# A Minibinder Against a Bacterial TfoX/Sxy Family Protein

The target was a bacterial protein of the TfoX/Sxy family, or possibly one domain of it.

Target sequence: MAVSNTEKEYAMYVVDLMQSIGPVYSKKMFGGYGIFLDGLMFGLIANSVLYLKADKATETDFTERGLEAFSYQKQGKIFKLGYFQAPEETLDNIGEMRDWANKAYSVAIRAANPKKKK

Starting minibinder, 81 residues: SLEELDEYERIARVQFRRVRPHVDERFEGEYESIKRDFKRTYRKFLRDRRRGTVDEDKVQSAFRSIFYDLLFLAEKIVDAQ

Folding the sequences together gives this model.
């Protein structure tokens, strides 16, 4: 199987596992996939690895498991996004995927919440 | 493909729109810097498309970097609240 076919199959599999939280969909973006519910991105897939959105309230759940943040390089510097590797059990267990995907979606909801400051 | 690149430009515009209401004076310089990179990238893309000389990998990488920069900026804004 070509790498691009493997990435598409992976994205379809991930989205199928997430249907218990709602009509999750993927969108091909920049050589990978964004994972969305209700127009909010809460996951990304790069190099056949699923990353889930986290914030200060949830990131310890990932880091205590040794899961790493997604990073990108710009002008020789490495930047880390608040998207962390999904635990391996999420790909083998619908209940685990539901719990972790809901956690990530809740982060996206909070980030989009109209906290009217200023 | 050129169609995919057009879609990437649209995805970036949506993200700019989502971030803009939350940008205050602390983040305005960074927002405007990313916006300048986006405008430069898009203007070059349009010119190269007319001439049939688009370097698709380069354009994709530029839009990708812009999108990630916007995600990073959005996180900083949330963290500062």
């Amino acid at each position: 199987m070509a790498v691009s076919n493997t990435e598409k199959e992976y994205a379809m599999y991930v989205v199928d596992l997430m249907q218990s939280i709602g009509p999750v969909y993927s969108k091909k973006m920049f050589g990978g996939y964004g994972i969305f519910l209700d127009g909010l991105m809460f996951g990304l897939i790069a190099n056949s690895v699923l990353y889930l959105k986290a914030d200060k309230a949830t990131e310890t759940d990932f880091t205590e498991r040794g899961l790493e943040a997604f990073s990108y390089q710009k002008q020789g510097k490495i930047f880390k996004l608040g998207y962390f590797q999904a635990p391996e059990e999420t790909l083998d267990n619908i209940g685990e995927m539901r719990d972790w995907a809901n956690k990530a979606y809740s982060v996206a909801i909070r980030a989009a919440n109209p906290k009217k400051k200023k | 493909s050129l169609e995919e690149l057009d879609e990437y430009e649209r995805i970036a515009r949506v993200q700019f729109r989502r971030v803009r209401p939350h940008v205050d004076e602390r983040f305005e310089g960074e927002y405007e810097s990313i916006k300048r990179d986006f405008k430069r990238t898009y203007r070059k893309f349009l010119r190269d498309r007319r001439r049939g000389t688009v370097d698709e990998d380069k354009v994709q990488s530029a839009f990708r970097s812009i999108f990630y920069d916007l995600l990073f900026l959005a996180e900083k804004i949330v963290d500062a609240q």

The site spanned several strands and loops of the target. Met29, Phe30 and Met41 formed one hydrophobic patch, and Phe70, Tyr72, Phe79 and Leu81 another, with Lys27, Lys28 and Lys74 supplying positive charge nearby. The binder faced this surface mainly with helices 1 and 3.

Each variant was made from the incumbent, the best design so far, and compared with it. All structures and changes in binding were computed predictions, not measurements.

## E4A+D79A

The binder's Glu4, in helix 1, formed a salt bridge with target Lys28, and its Asp79, in helix 3, rested against target Lys56. With alanine at both positions, the variant was predicted to be a far poorer binder than the incumbent. Neither alanine kept a steady contact. Binder Gln81 reached target Pro114, but binder Ile11 and Gln60 both lost target Phe30, suggesting that trimming these peripheral acids disturbed more central packing.

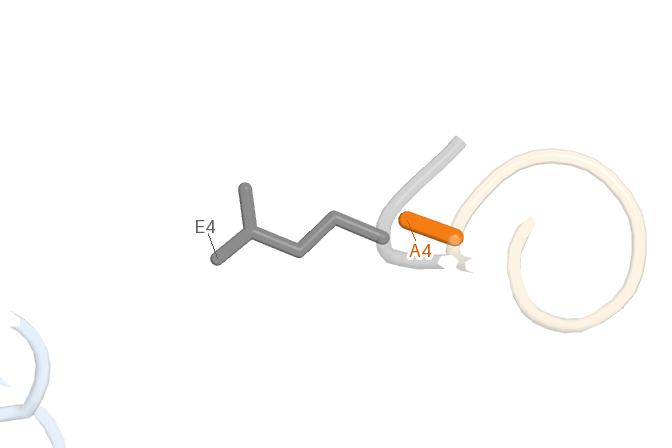
E4A, with the old binder laid onto the new pose, the old side chain gray and the new one orange; target residues, blue in other close-ups, are too distant to be drawn. These views use one predicted model apiece and draw its polar contacts as dashes; the discussion ignores those that don't recur across predictions.

## Y68V+Q81D

Tyr68, in binder helix 3, lay against target Phe70, Tyr72 and Leu81 and made a backbone hydrogen bond to Tyr72. The binder's terminal Gln81 only grazed target Lys118. When Y68V+Q81D was introduced, the modelled complex was much weaker. The binder could no longer be placed reliably. Valine, short and branched at its β-carbon, may have filled the tyrosine's place badly, though the two substitutions were not separated.

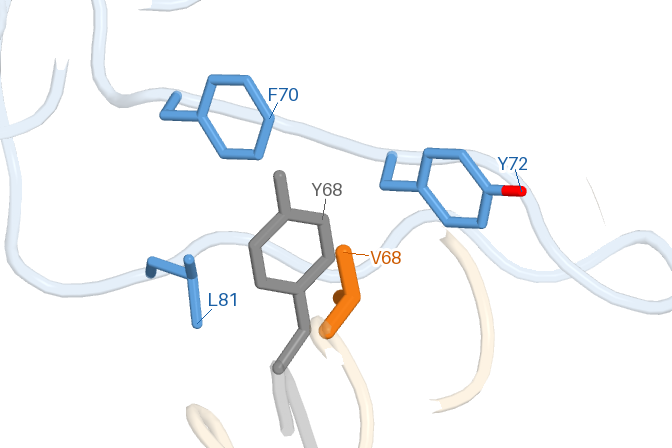
Y68V, with target Phe70, Tyr72 and Leu81.

## D37V+Y68H

This variant replaced the binder's Tyr68 together with its Asp37, which reached from helix 2 to form a salt bridge with target Lys74. The pair was predicted to weaken the interaction greatly. Val37 lost the bridge, while His68 kept the backbone bond and touched target Phe70 and Tyr72, but not Leu81. The missing charge pair and a more polar ring on a hydrophobic patch were both plausible causes.

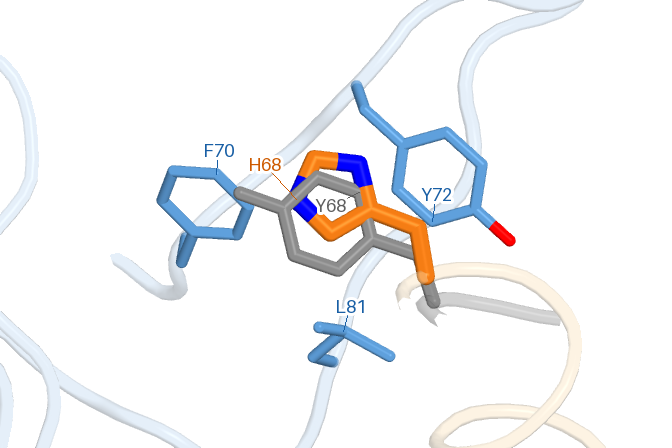
Y68H, with target Phe70, Tyr72 and Leu81.

## D24Q+Q81I

Asp24 sat in a binder loop with no lasting target contact, and binder Gln81 lay at the fringe of the site. Carrying D24Q+Q81I, the predicted complex appeared less stable than the incumbent. Ile81 settled against target Pro114, but binder Tyr68 lost target Leu81. The new contact at the edge may have come at the expense of the fit further in.

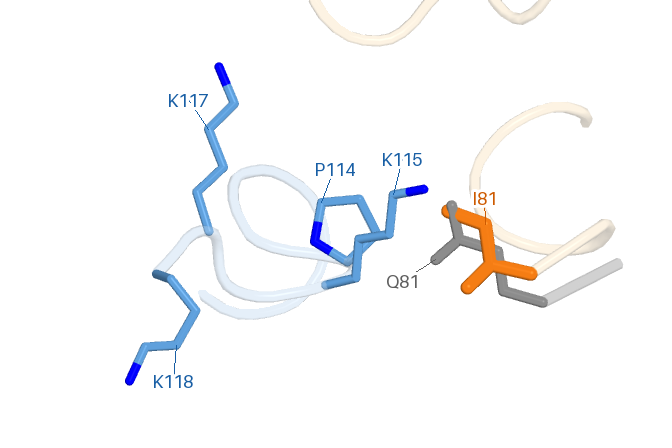
Q81I, with target Pro114, Lys115, Lys117 and Lys118.

## Y68V+Q81W

Valine again replaced binder Tyr68 on the target's Phe70 and Tyr72, now with tryptophan for the binder's terminal glutamine. Against the incumbent, the variant was expected to bind far more weakly. No dependable arrangement of the complex emerged. Because such different residues at position 81 had accompanied the same result, suspicion fell on the shared valine.

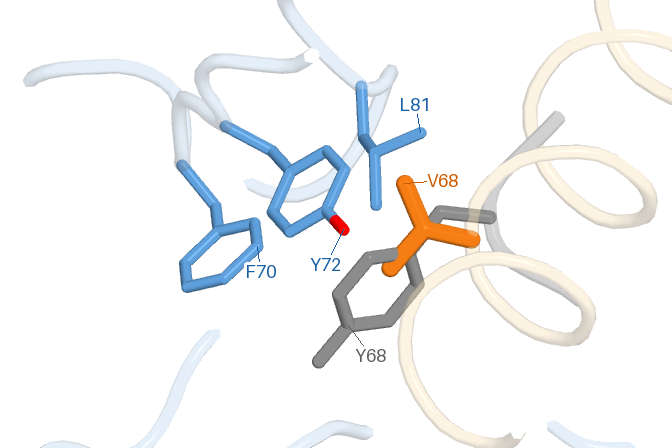
Y68V, beside target Phe70, Tyr72 and Leu81.

## Y8L+Y68I

Tyr8, in binder helix 1, covered target Met29 and Phe30 and hydrogen-bonded to the Phe30 backbone, while binder Tyr68 occupied the other patch. Under Y8L+Y68I, predicted affinity moved sharply downward. The binder's position was uncertain, so no new contacts could be read. Isoleucine shares valine's β-branching, which suits helices less well, although Leu8 could also have contributed.

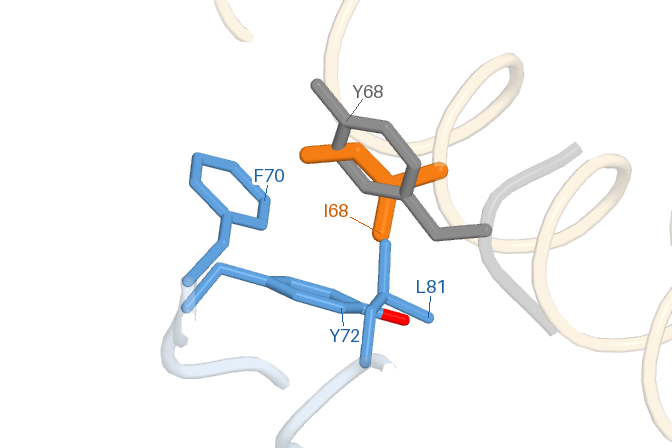
Y68I, with target Phe70, Tyr72 and Leu81.

## Y8Q+D69E

Binder Tyr8 was changed along with Asp69 of helix 3, which hydrogen-bonded to target Tyr72 and formed a salt bridge with target Lys74. The variant was computed to be a poorer binder than the incumbent. Gln8 preserved the tyrosine's contacts, whereas Glu69 kept the bridge but lost the hydrogen bond. Binder Asp37, Arg64 and Tyr68 each lost a polar contact too, though binder Gln60 gained one with target Gly31. Glutamate's extra methylene may have displaced a closely spaced network.

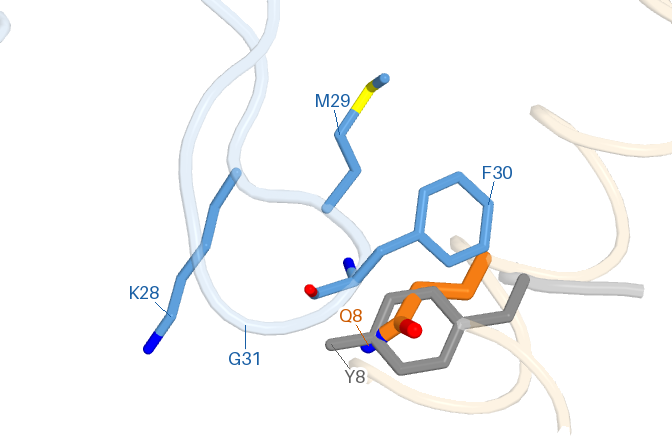
Y8Q, with target Lys28, Met29, Phe30 and Gly31.

## Y8R+D69T

The same two binder residues, facing target Phe30 and Lys74 respectively, became arginine and threonine. With these introduced, the modelled complex was weaker. Arg8 touched only target Phe30. Thr69 hydrogen-bonded to target Lys74, which lost its salt bridges to binder positions 37 and 69. Both substitutions made the binder more positive, probably a poor match for a lysine-rich site.

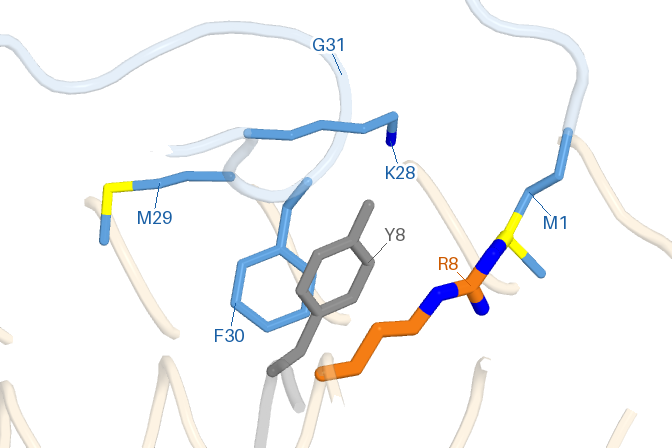
Y8R, with target Lys28, Met29, Phe30 and Gly31.

## R18N+E75Q

Arg18, in binder helix 1, hydrogen-bonded to the backbone of target Gly39. Glu75, in binder helix 3, did likewise with target Gly82 and leaned on the adjacent Leu81. Replacing both weakened the predicted interaction. Asn18 made no steady contact and Gln75 merely brushed the target, so the loss of the two backbone bonds offered a likely explanation.

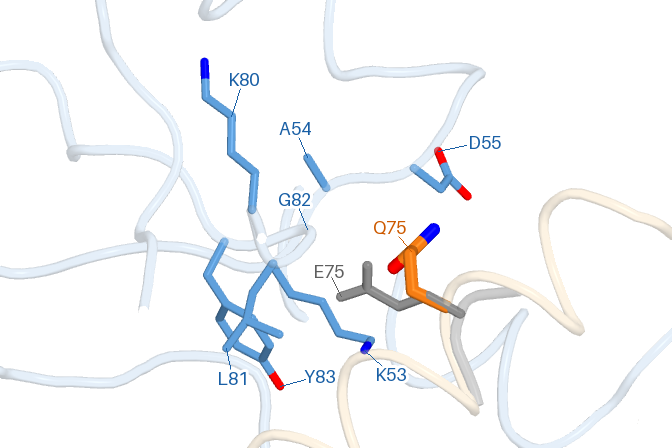
E75Q, with target residues including Ala54, Asp55, Leu81 and Gly82.

## F63E+D79W

In binder helix 3, Phe63 met target Phe30 and Asp79 met target Lys56. Carrying F63E+D79W, the computed complex appeared far less stable than the incumbent. Its geometry could not be trusted. Putting a carboxylate into an aromatic cluster was probably costly, but the bulky tryptophan could not be excluded as a cause.

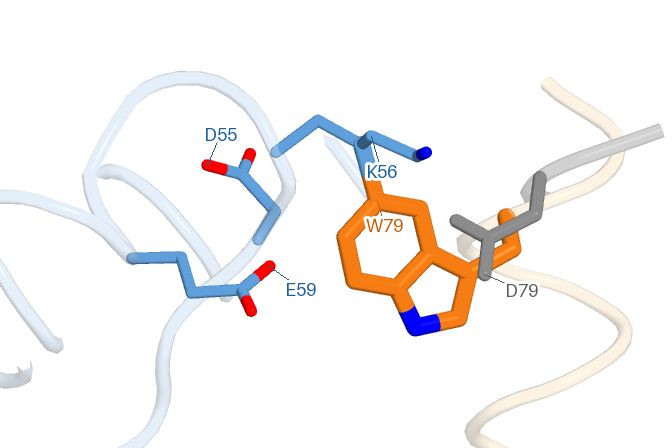
D79W, with target Asp55, Lys56 and Glu59.

## F16L+Q60T

Phe16, in binder helix 1, had no steady target contact, while Gln60, in binder helix 3, bordered target Phe30. This variant was predicted to bind more tightly than the incumbent and took its place, so both substitutions were carried forward. Thr60 still touched Phe30, Leu16 stayed off the target, and binder Tyr8 lost its hydrogen bond. The contacts did not explain the gain, and neither substitution could be credited alone.

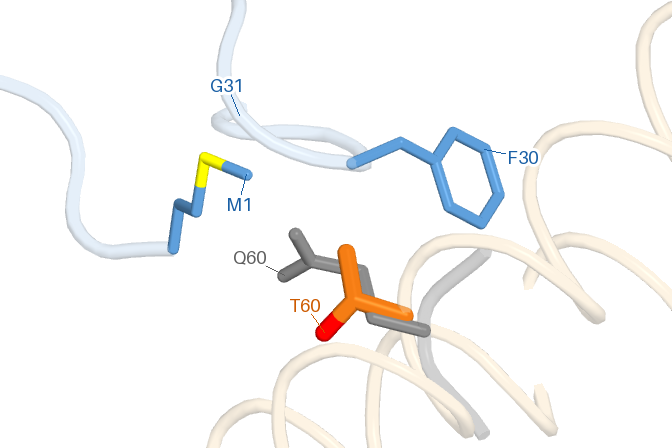
Q60T, with target Met1, Phe30 and Gly31.

## E3D+Y68L

Glu3, in binder helix 1, had no regular partner on the target, and binder Tyr68 still spanned target Phe70, Tyr72 and Leu81. Under E3D+Y68L, predicted affinity scarcely moved, and the incumbent stayed. Leu68 gave up Leu81 but kept both aromatic contacts and the backbone bond. Apparently this position needed no ring of its own, and a hydrophobic side chain branching beyond the β-carbon could serve.

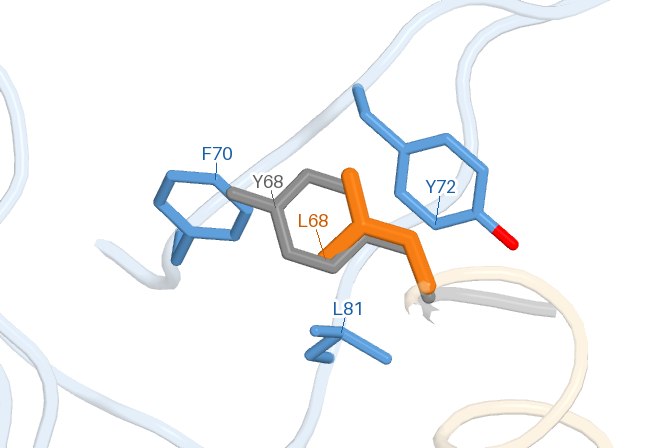
Y68L, with target Phe70, Tyr72 and Leu81.

## R64H+D79P

Arg64, in binder helix 3, lay along target Phe30 and hydrogen-bonded to its backbone, while binder Asp79 now only skimmed target Lys56. R64H+D79P gave what was predicted to be a far poorer binder. No reliable binding position was found. Histidine may have lacked arginine's reach, or proline may have distorted the end of the helix.

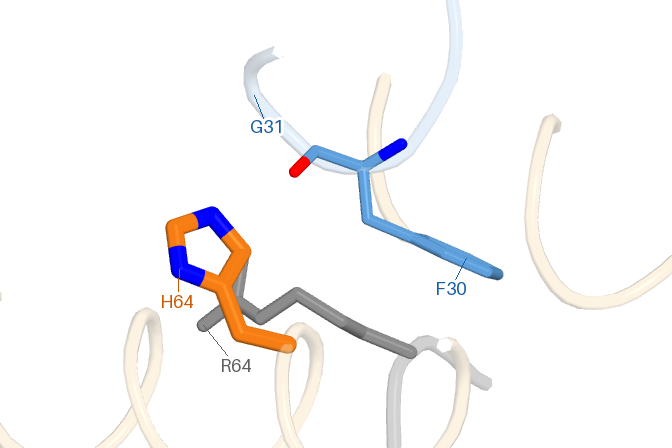
R64H, with target Phe30 and Gly31.

## Y68V+E75A

Binder Tyr68 and Glu75 both touched target Leu81, and they hydrogen-bonded to target Tyr72 and Gly82 respectively. When both were shortened, the modelled complex was much weaker. As in the earlier valine variants, the binder's placement was unresolved. This reinforced the case against β-branching at position 68, although removing the glutamate may have added to the loss.

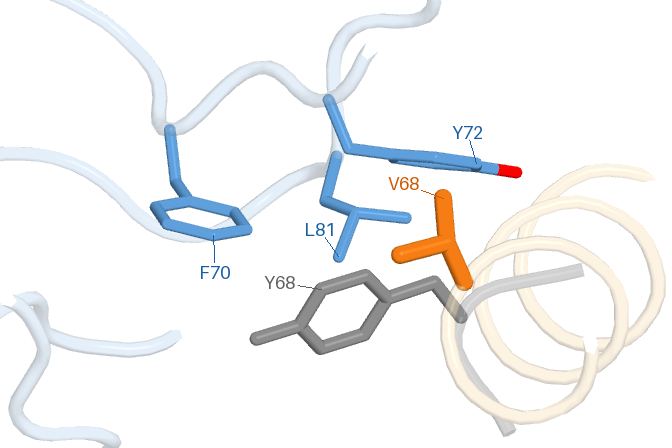
Y68V, with the variant laid onto the earlier design's pose beside target Phe70, Tyr72 and Leu81.

## Y8F+Y68Q

Binder Tyr8, over target Met29 and Phe30, lost its hydroxyl, and binder Tyr68, on the other patch, became glutamine. Together they greatly weakened the predicted interaction. Phe8 kept the incumbent's contacts, whereas Gln68 retained target Tyr72 but lost Phe70 and Leu81. The likelier cause was therefore a polar side chain at position 68, echoing the histidine variant.

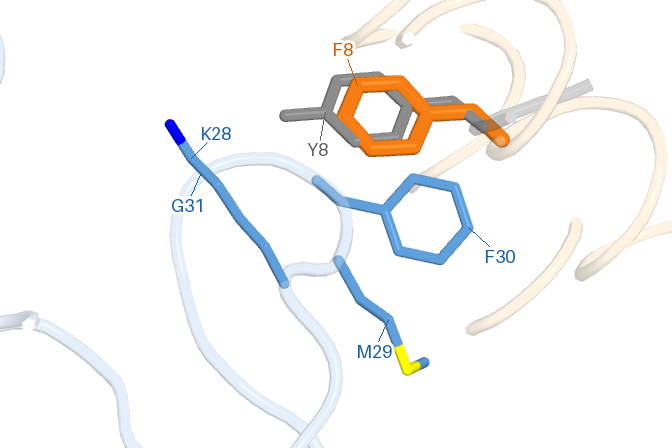
Y8F, with target Lys28, Met29, Phe30 and Gly31.

## Y8D+Y68L

The same binder tyrosines, one on each hydrophobic patch, became aspartate and leucine. Carrying Y8D+Y68L, the predicted complex appeared more stable, and the variant became the incumbent. Leu68 again held target Phe70 and Tyr72. Asp8 gave up target Met29 but touched Phe30 and restored the hydrogen bond to its backbone.

Since Y68L had been roughly neutral alongside E3D, the comparison pointed toward Asp8 without strictly isolating it. The hydrogen bond was perhaps only part of the reason, because Tyr8 and Gln8 had made it in lower-ranked designs. Negative charge near target Lys27 and Lys28 may also have helped, though Asp8 formed no salt bridge.

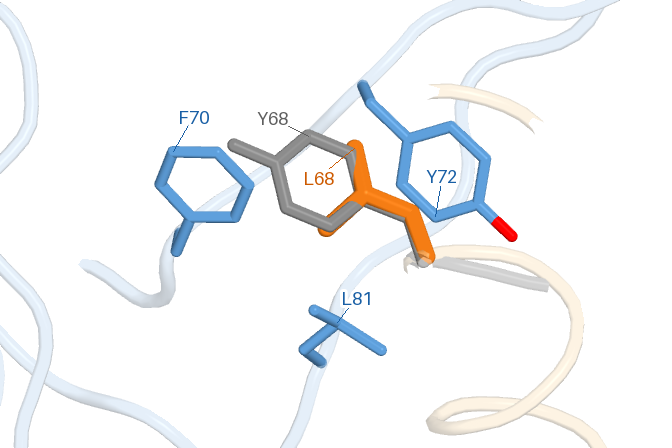
Y68L, beside target Phe70, Tyr72 and Leu81.

## The Resulting Design: Y8D+F16L+Q60T+Y68L

The best design overall carried these four substitutions. It was predicted to bind far better than the starting design, and its interface was modelled with confidence.

Final sequence: SLEELDEDERIARVQLRRVRPHVDERFEGEYESIKRDFKRTYRKFLRDRRRGTVDEDKVTSAFRSIFLDLLFLAEKIVDAQ

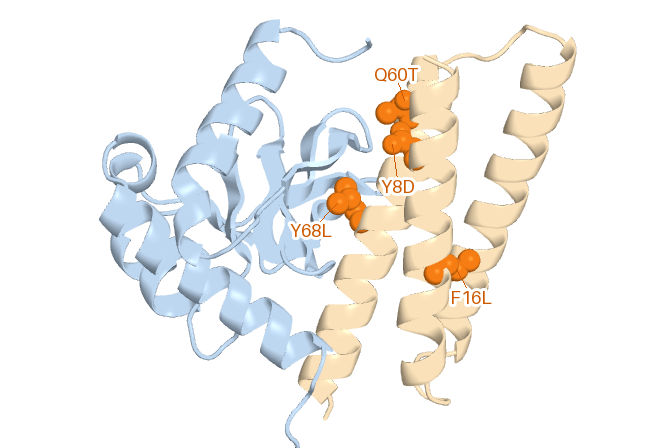
The whole final complex, with the target pale blue, the binder pale orange and the side chains that differ from the start as orange spheres.

## What the Target Wanted from a Binder

The predictions favored a binder that surrounded target Phe30. Binder Ile11, Ala12, Thr60, Phe63 and Phe67 supplied largely nonpolar packing, while Asp8 and Arg64 added hydrogen bonds to the target backbone. On the other patch, binder position 68 did best with leucine or tyrosine against target Phe70 and Tyr72. Binder Leu71 and Phe72 covered target Leu81, although, like Ile11, Ala12 and Phe67, they were never varied.

Around these patches, the favored designs kept acidic side chains: binder Glu7 for target Lys27, binder Asp69 for target Tyr72 and Lys74, and binder Glu75 for the backbone of target Gly82.

The predictions argued most consistently against valine, isoleucine, histidine or glutamine at binder position 68. More tentatively, since every substitution came in a pair, they disfavored a charge at position 63, shortening Arg18 or Arg64, altering Asp69 or Glu75, and removing acids that faced the target's lysines.